# Fitting an antibody to a DUF5655 domain

A tryptophan sits on a strand of our target, a DUF5655 domain-containing protein from Actinomycetes. Around it lie a tyrosine, a loop glutamine and a helical stretch of arginines and histidine.

The target sequence: MAQQRPASAESTPEQVFSNSPERLRIYEAVGRALSGAVPATVHTTISQVAFRNRRGFAYVWNPRRHLKTDVPAVLSIVLPRRLESSRFKEIVHPSPGVWMHHLELRTVEDIDDEVAGWLEEAFAAAG

The starting antibody Fv: VH: QVQLQQSGTELKKPGASVKISCKATGYKLEVHDMEWIKQRPGHGLEWIGEINIEIVFTNYNENFKGKATFTANTSSNTVYMQLSSLTSEDSAVYYCARGNGEVGLDYWGQGTLVTVSA VL: DIVMTQSQKFMSTSVGDRVSVTCKASQNVYNEVAWYQEKPGQSPKTLIYSASNRFSGVPDRFTGSASGTDFTLTITNVQSEDLAEYFCQQYKGYPLTFGGGTKLEIK

Folding the sequences together gives this model.
């Protein structure tokens, strides 16, 4: 008999990424980039995996659950400033001092030193 | 004990706008997507779009881009949908419903009737 | 867009009967189909998810099944409170789409 998954409050990264090895490898690479640099905590919901300092500063989610897309994962980075990079699919400014940057991730190699630097800055700003 | 409580009936003139609220109790808005559904007699149910507050993401049905706009107030645990430039085609009952990737839509609001007439 | 077709708009049955409401998807949606019940004057309620799983509190007399792109909601031992409109919905892809509805009348 298969083990029942909790309804909503206790989600897993496997659920978020539809048990896709490709998507999970990318998510795990984000985790590795962060764990080597900053002591973020992790909170998983039905829709995304959140990385937190005092507040959430980075999120990895499965865009195929929301959009017609072949992109395996999106990394969303919160900063108090707008980053100057063409790499972001979308940058949203929902409130003063909050800029959300959506970065499409197609391979683990997309998580490079530039991305790691953005994540370190975001972690520090979320303290 | 999840509940979605919507604001009341709206009577509007063509060209006006309306803002419908959906207050969630029994859970925090951040942990689920919120979906919006339009129901007109003879036209069935039509998905308007969704909002995910935590990642700041909205996704609108192409038919409602420019018509519907979603916002939220996390301190009151409430999502809003604004409909702009109302016409008689916007007369409908509007539902908010909680998204659950495994279940589709698990809980529904009671609906908000919007009537647009000259 | 994925089209969900409920070919019967109205159905009539009697208390104690068995009735089946059908829904056809225009393309493969796997098991990502839900069924909703809308009773007169009430908002929709979730009956079935993942094509065949009952949502919490739904009586055993409601069952969902699938064959390819054909989805069926079966109500056995129909009760007078089953008077409602029934909608299928796919959540495999976006936009999310609903069947046109089937109104069940109890005679």
């Amino acid at each position: 008999m298969a083990q029942q998954r909790p309804a909503s409050a206790e989600s897993t990264p496997e659920q978020v990424f539809s048990n896709s090895p490709e998507r999970l490898r990318i998510y795990e690479a984000v985790g590795r980039a962060l764990s080597g640099a900053v002591p973020a905590t992790v909170h998983t919901t039905i829709s995304q995996v959140a990385f937190r300092n005092r507040r959430g500063f980075a999120y990895v989610w499965n865009p195929r659950r929301h959009l017609k897309t072949d992109v395996p994962a999106v990394l969303s980075i919160v900063l108090p400033r707008r980053l100057e990079s063409s790499r972001f699919k979308e940058i949203v400014h929902p409130s003063p001092g909050v800029w959300m940057h959506h970065l499409e991730l197609r391979t683990v190699e997309d998580i490079d030193d530039e991305v790691a630097g953005w994540l370190e800055e975001a972690f520090a700003a979320a303290g | 004990q999840v509940q979605l409580q919507q604001s009341g009936t709206e009577l509007k003139k063509p060209g006006a706008s309306v803002k419908i609220s959906c207050k969630a109790t029994g859970y925090k808005l951040e942990v689920h997507d919120m979906e919006w559904i339009k129901q007109r007699p003879g036209h069935g149910l039509e998905w308007i779009g969704e909002i995910n507050i935590e990642i700041v993401f909205t996704n609108y049905n192409e038919n409602f881009k420019g018509k519907a706009t979603f916002t939220a107030n996390t301190s009151s645990n409430t999502v809003y949908m604004q409909l702009s430039s109302l016409t008689s085609e916007d007369s409908a009952v509007y539902y908010c419903a909680r998204g659950n990737g495994e279940v589709g839509l698990d809980y529904w609001g009671q609906g908000t009737l919007v009537t647009v007439s000259a | 867009d994925i089209v969900m077709t409920q070919s019967q708009k109205f159905m009539s049955t009697s208390v104690g009967d068995r009735v089946s409401v059908t829904c056809k998807a225009s393309q493969n949606v796997y098991n990502e189909v839900a069924w909703y019940q809308e009773k007169p004057g009430q908002s929709p309620k979730t009956l079935i998810y993942s094509a065949s799983n009952r949502f919490s509190g739904v009586p055993d007399r409601f069952t969902g099944s699938a064959s390819g792109t054909d989805f069926t909601l079966t109500i056995t031992n129909v009760q007078s409170e089953d008077l409602a409109e029934y909608f299928c919905q796919q959540y495999k892809g976006y936009p999310l789409t609903f069947g046109g509805g089937t109104k069940l009348e109890i005679k």

Initially, heavy-chain CDR-H2 covers that tryptophan, W61, along with Y59 and Q48, while light-chain CDR-L3 faces R64, R65 and H66. Residues given without a chain belong to the target, and numbering runs sequentially along each chain rather than by an antibody scheme.

All structures and binding effects here are computed, not measured, and may be mistaken.

## 1. Heavy-chain 33, 54 and 57

Gain, loss or no change from heavy-chain D to N at position 33, E to Y at 54 and F to G at 57? A large predicted loss.

Heavy-chain D33 only grazes S47 and H66, but heavy-chain E54 hydrogen-bonds to Q48, and heavy-chain F57 rests against W61, H66 and L67. The variant has no reliable pose. Losing the phenyl ring is a plausible cause, though the swaps cannot be separated.

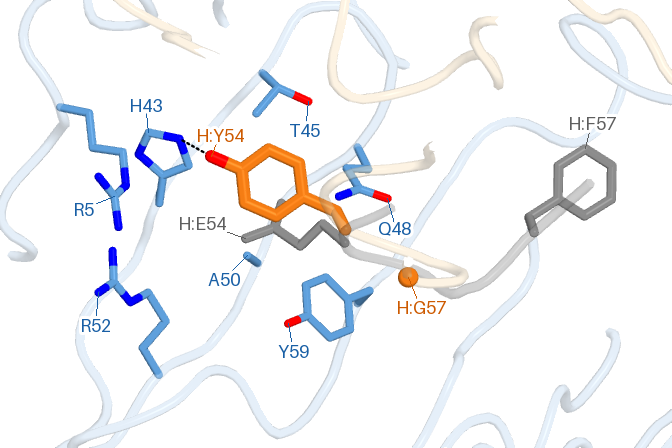
Heavy-chain E to Y at 54 and F to G at 57 near Q48 and Y59, with old side chains gray, new ones orange and target residues blue. Only one of the repeated predictions is pictured each time, with dashes for its possible hydrogen bonds; the discussion ignores those that don't recur across predictions.

## 2. Heavy-chain 54 and 55

Is heavy-chain E to M at position 54, with I to V at 55, a downgrade from the best design so far? Yes, a steep one, as modelled.

Methionine cannot reproduce glutamate's hydrogen bond to Q48, and valine shortens the isoleucine nestled against Q48, Y59 and W61. Either might explain why no convincing complex emerges.

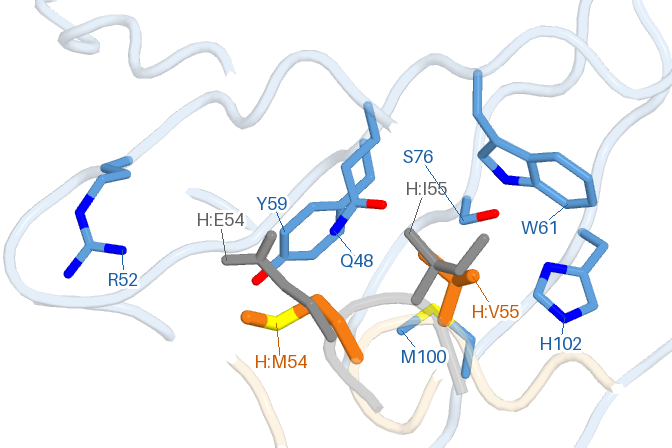
Heavy-chain E to M at 54 and I to V at 55, near Q48, Y59 and W61.

## 3. Heavy-chain 55

After heavy-chain I to L at position 55, does the antibody bind more or less avidly? Less avidly, the prediction says.

Leucine still touches Q48, Y59 and W61, but the antibody shifts. The backbone hydrogen bond to H102 passes from heavy-chain V56 to the leucine, and that valine loses M100. Shape seems to matter even between isomers.

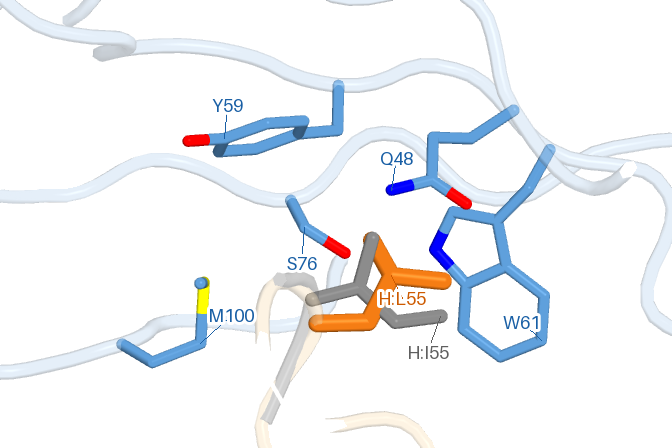
Heavy-chain I to L at 55, beside Q48, Y59 and W61.

## 4. Heavy-chain 55 and 57

Do heavy-chain I to L at position 55 and F to I at 57 bring a gain, a loss or neither? A computed loss.

Leucine keeps the same neighbors, but isoleucine reaches only W61, where the broad phenyl ring also covers H66 and L67. The pose moves, and heavy-chain V56 again loses its bond to H102.

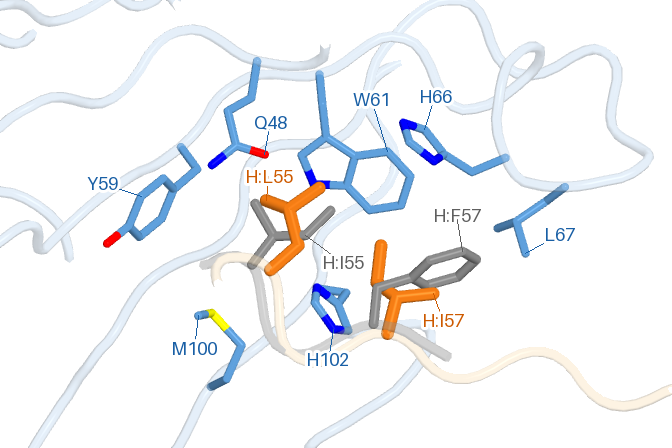
Heavy-chain I to L at 55 and F to I at 57, with W61, H66 and L67.

## 5. Heavy-chain 30 and 57

Should heavy-chain E to Y at position 30, plus F to S at 57, count as a downgrade? Yes, a severe one is predicted.

The CDR-H1 glutamate merely brushes Q48, so suspicion falls on replacing the ring over W61 with small, polar serine. Without a trustworthy pose, that remains an inference.

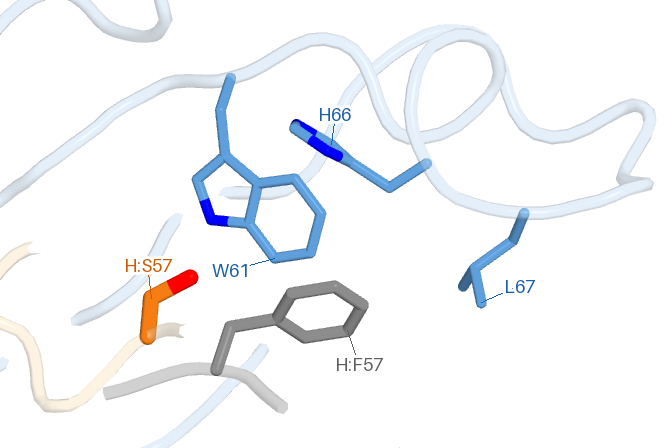
Heavy-chain F to S at 57, facing W61, H66 and L67.

## 6. Heavy-chain 31 and 54

With heavy-chain V to R at position 31 and E to L at 54, is binding tighter or looser? Looser, by the calculation.

Arginine skims T45 as valine does, and just reaches I46. Leucine lies against Q48 and Y59 but cannot supply glutamate's hydrogen bond to Q48. Heavy-chain V56's bond to H102 also goes, so lost polar contacts may be responsible.

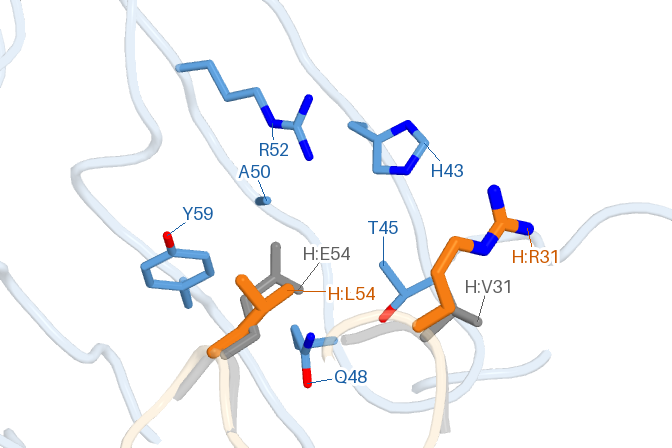
Heavy-chain V to R at 31 and E to L at 54, near T45, Q48 and Y59.

## 7. Heavy-chain 33, 55 and 56

Gain, loss or no change from heavy-chain D to L at position 33, I to Y at 55 and V to N at 56? A major modelled loss.

No dependable pose is found. The aspartate has little contact to lose, but tyrosine may crowd isoleucine's spot beside W61, and polar asparagine may suit V92, P94 and M100 less than valine does.

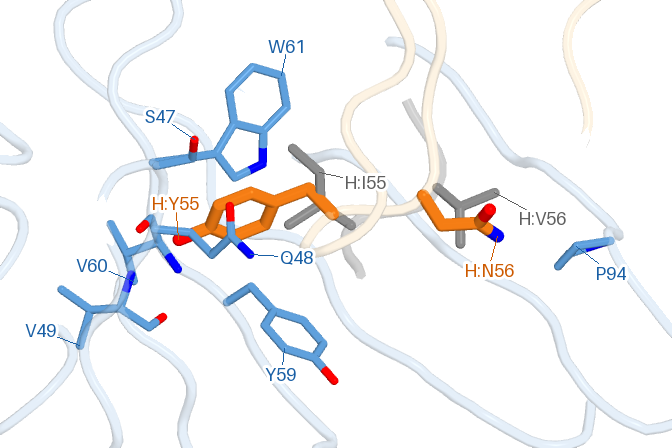
Heavy-chain I to Y at 55 and V to N at 56, laid onto the earlier pose near Y59, W61 and P94.

## 8. Heavy-chain 52 and 54, light-chain 94

Is it a downgrade to combine heavy-chain N to G at position 52 and E to R at 54 with light-chain Y to H at 94? Yes, a big one is expected.

Both original heavy-chain residues hydrogen-bond to Q48, while the tyrosine leans on R65 and H66. The variant cannot be placed with confidence, so blame stays unassigned.

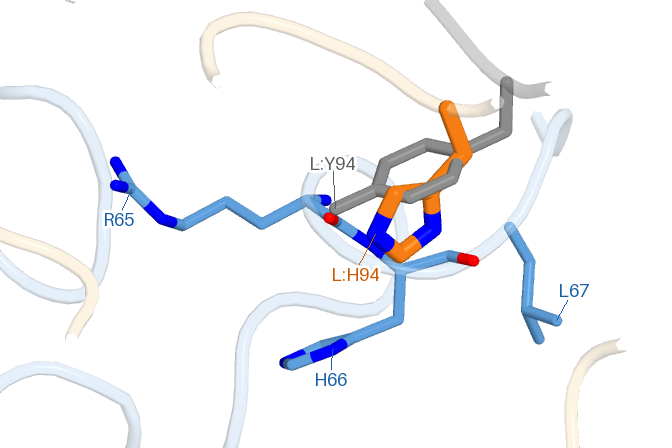
Light-chain Y to H at 94, beside R65, H66 and L67.

## 9. Heavy-chain 55

After heavy-chain I to T at position 55, is binding more or less avid? Far less avid, in the prediction.

Threonine branches like isoleucine but is shorter and carries a hydroxyl. No clear pose remains, suggesting that the surface formed by Q48, Y59 and W61 needs a fuller hydrophobic side chain.

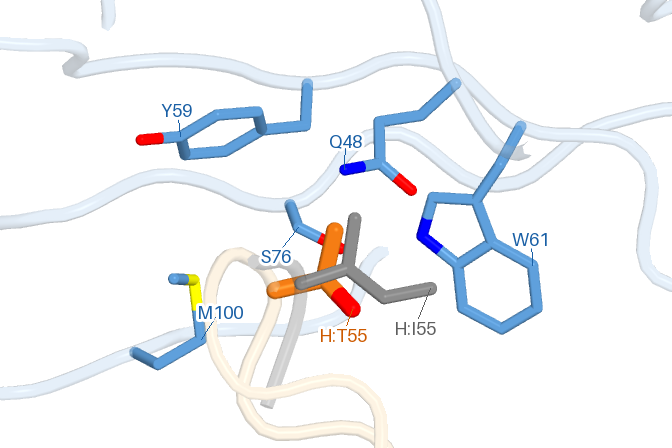
Heavy-chain I to T at 55, among Q48, Y59 and W61.

## 10. Heavy-chain 31

Does heavy-chain V to A at position 31 gain or lose anything? Essentially no change is predicted.

Valine hardly reaches T45, and alanine makes no lasting contact. A salt bridge appears between heavy-chain E54 and R52 without evident benefit, and the swap is not kept.

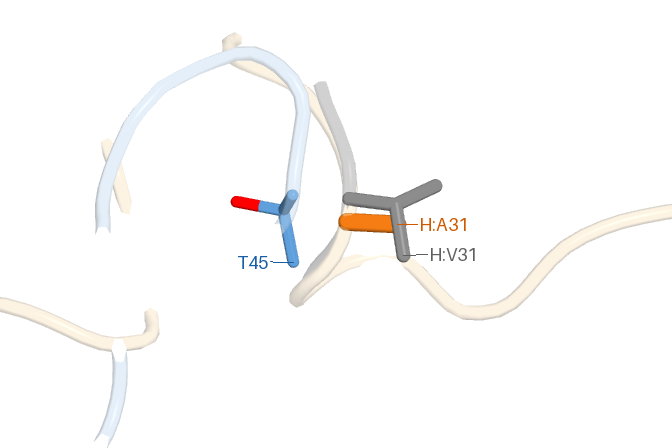
Heavy-chain V to A at 31, near T45.

## 11. Heavy-chain 55, light-chain 94

Should we consider heavy-chain I to D at position 55, with light-chain Y to H at 94, a downgrade? Yes, a large computed one.

There is no credible pose to inspect. Burying a charge where isoleucine meets Y59 and W61 is probably costly, though replacing the tyrosine against R65 and H66 may contribute.

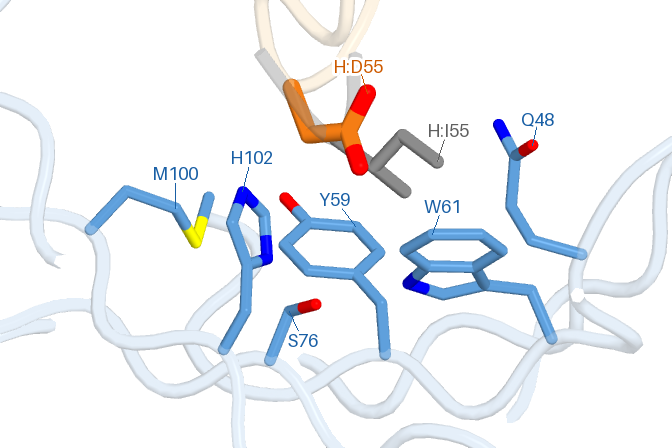
Heavy-chain I to D at 55, overlaid on the earlier pose beside Q48, Y59 and W61.

## 12. Heavy-chain 52

After heavy-chain N to I at position 52, does the antibody hold on more or less tightly? Apparently neither; predicted binding looks unchanged.

The hydrogen bond to Q48 gives way to packing against H66, and in the shifted pose heavy-chain E54 hydrogen-bonds to Y59. The trade seems even, and asparagine stays.

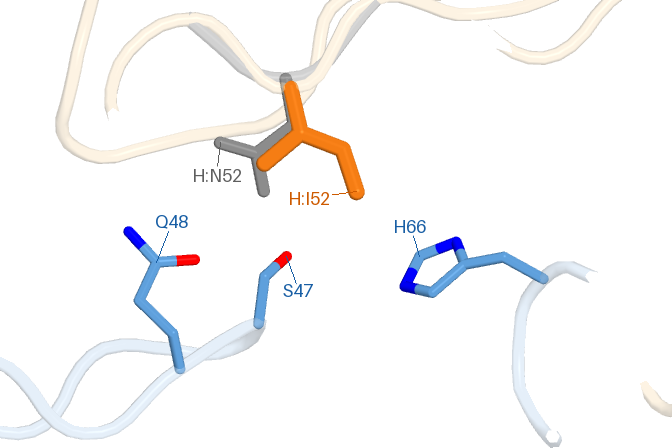
Heavy-chain N to I at 52, with S47, Q48 and H66.

## 13. Heavy-chain 52

Gain, loss or no change from heavy-chain N to S at position 52? A large modelled loss.

The pose becomes uncertain. Since isoleucine manages without asparagine's bond to Q48, serine may simply be too small, which also fits the glycine in step 8.

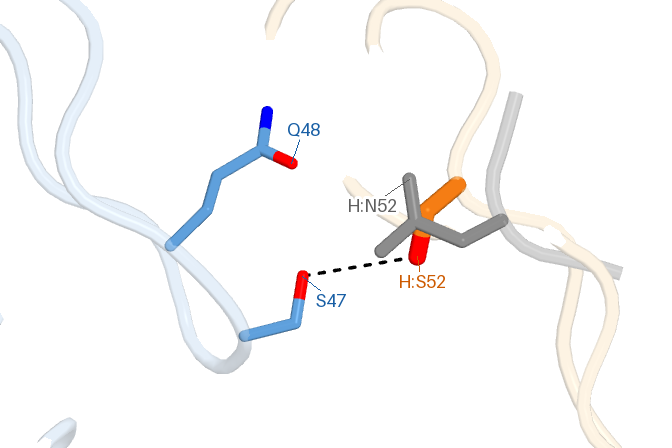
Heavy-chain N to S at 52, near S47 and Q48.

## 14. Light-chain 94

Is light-chain Y to S at position 94 a downgrade from the best design so far, still the starting antibody? No, a predicted upgrade, and it carries forward.

Serine gives up tyrosine's hydrogen bond to the R65 backbone and its packing against R65 and H66, touching L67 instead. Heavy-chain E54 gains a salt bridge to R52, but that also happens in step 10, so the contacts don't clearly explain the gain.

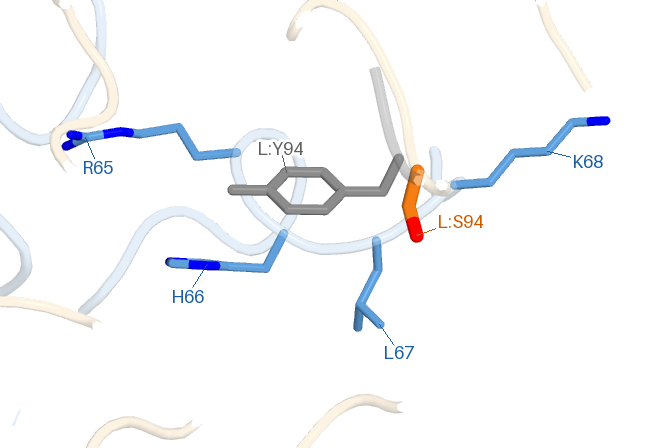
Light-chain Y to S at 94, alongside R65, H66 and L67.

## 15. Heavy-chain 31 and 56

After heavy-chain V to E at position 31 and V to A at 56, is binding more or less avid? More avid, as computed, and both swaps stay.

Glutamate eases away from T45, which valine now rests against. Alanine preserves the contacts with V92, P94 and M100 and the backbone bond to H102. The antibody resettles and heavy-chain D33 hydrogen-bonds to S47, which may help, though neither swap can be credited alone.

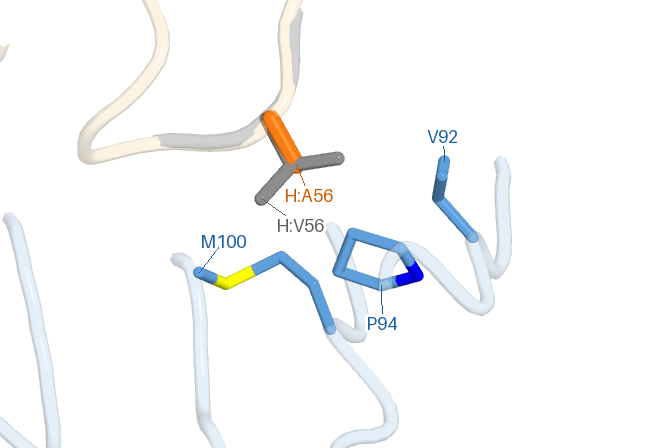
Heavy-chain V to A at 56, by V92, P94 and M100.

## 16. Heavy-chain 101, light-chain 92 and 94

Gain, loss or no change from heavy-chain G to H at position 101, with light-chain K to D at 92 and S to Y at 94? A large predicted gain, and all three are kept.

In CDR-H3, glycine scarcely meets I46 and R65; histidine presses against both, hydrogen-bonding to R65 and the I46 backbone. Aspartate replaces lysine's like-charge encounter with R64 with a salt bridge and a backbone hydrogen bond. Serine, by now bonded to the H66 backbone, yields to a tyrosine that bonds to the R65 backbone and covers R65, H66 and L67.

As the pose shifts, heavy-chain D33 switches from S47 to H66, heavy-chain E54 and E102 settle against Q48 and I46 respectively, and light-chain D1 loses its salt bridge to K68. Charge matching and fuller packing plausibly share the credit.

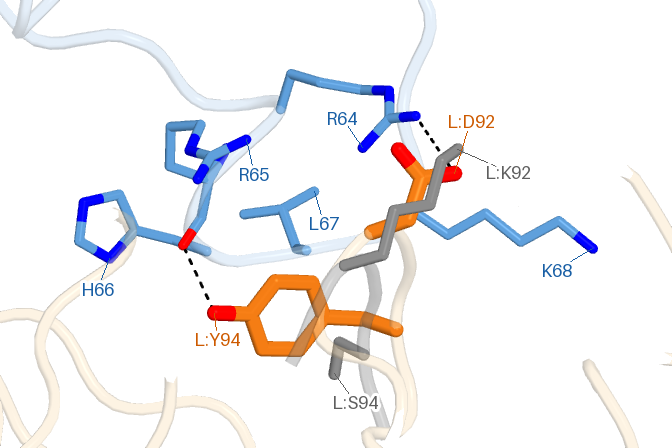
Light-chain K to D at 92 and S to Y at 94, along R64, R65, H66 and L67.

## 17. Heavy-chain 50 and 101

Do heavy-chain E to L at position 50 and H to E at 101 amount to a downgrade? Yes, by the prediction, so neither is kept.

Leucine forfeits glutamate's hydrogen bond to H66. In a shifted pose, the new glutamate forms a salt bridge with R65 and bonds to S47 and H66, but lacks histidine's hold on I46. The additions apparently fail to cover the losses.

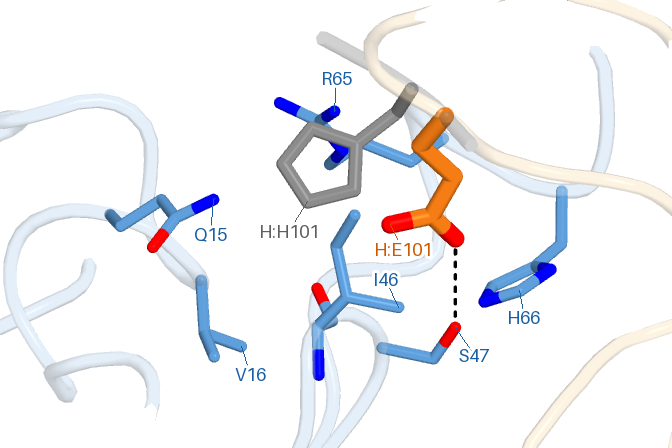
Heavy-chain H to E at 101, amid I46, S47, R65 and H66.

## What this target wants

The overall best comes from step 16 and is predicted to bind far better than the start. It carries heavy-chain E31, A56 and H101 and light-chain D92, with light-chain Y94 restored.

Its sequence: VH: QVQLQQSGTELKKPGASVKISCKATGYKLEEHDMEWIKQRPGHGLEWIGEINIEIAFTNYNENFKGKATFTANTSSNTVYMQLSSLTSEDSAVYYCARGNHEVGLDYWGQGTLVTVSA VL: DIVMTQSQKFMSTSVGDRVSVTCKASQNVYNEVAWYQEKPGQSPKTLIYSASNRFSGVPDRFTGSASGTDFTLTITNVQSEDLAEYFCQQYDGYPLTFGGGTKLEIK

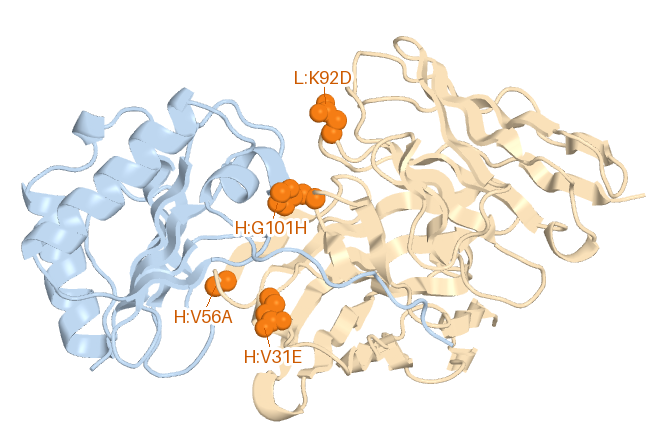
The whole final complex, target pale blue and antibody pale orange, with side chains that differ from the start as orange spheres.

The predictions favor a hydrophobic center over W61: isoleucine at heavy-chain 55 and, judging from combined swaps, phenylalanine at heavy-chain 57. Beside them, a small nonpolar residue at heavy-chain 56 suits P94 and M100 while its backbone bonds to H102. Heavy-chain 52 does best with the bulk of asparagine or isoleucine.

Around that center, the favored design offers hydrogen-bond partners, heavy-chain E54 for Q48 and heavy-chain D33 and E50 for H66, with heavy-chain H101 spanning I46 and R65. Acidic light-chain D92 and E32 answer R64 and R65. Heavy-chain 31 looks fairly tolerant, and both serine and tyrosine at light-chain 94 appear in improved designs.

The predictions argue against reshaping heavy-chain 55 or making it polar, against shrinking heavy-chain 52 and, more tentatively, against removing the ring at heavy-chain 57, replacing the glutamates at heavy-chain 50 and 54, or placing a positive charge beside R64.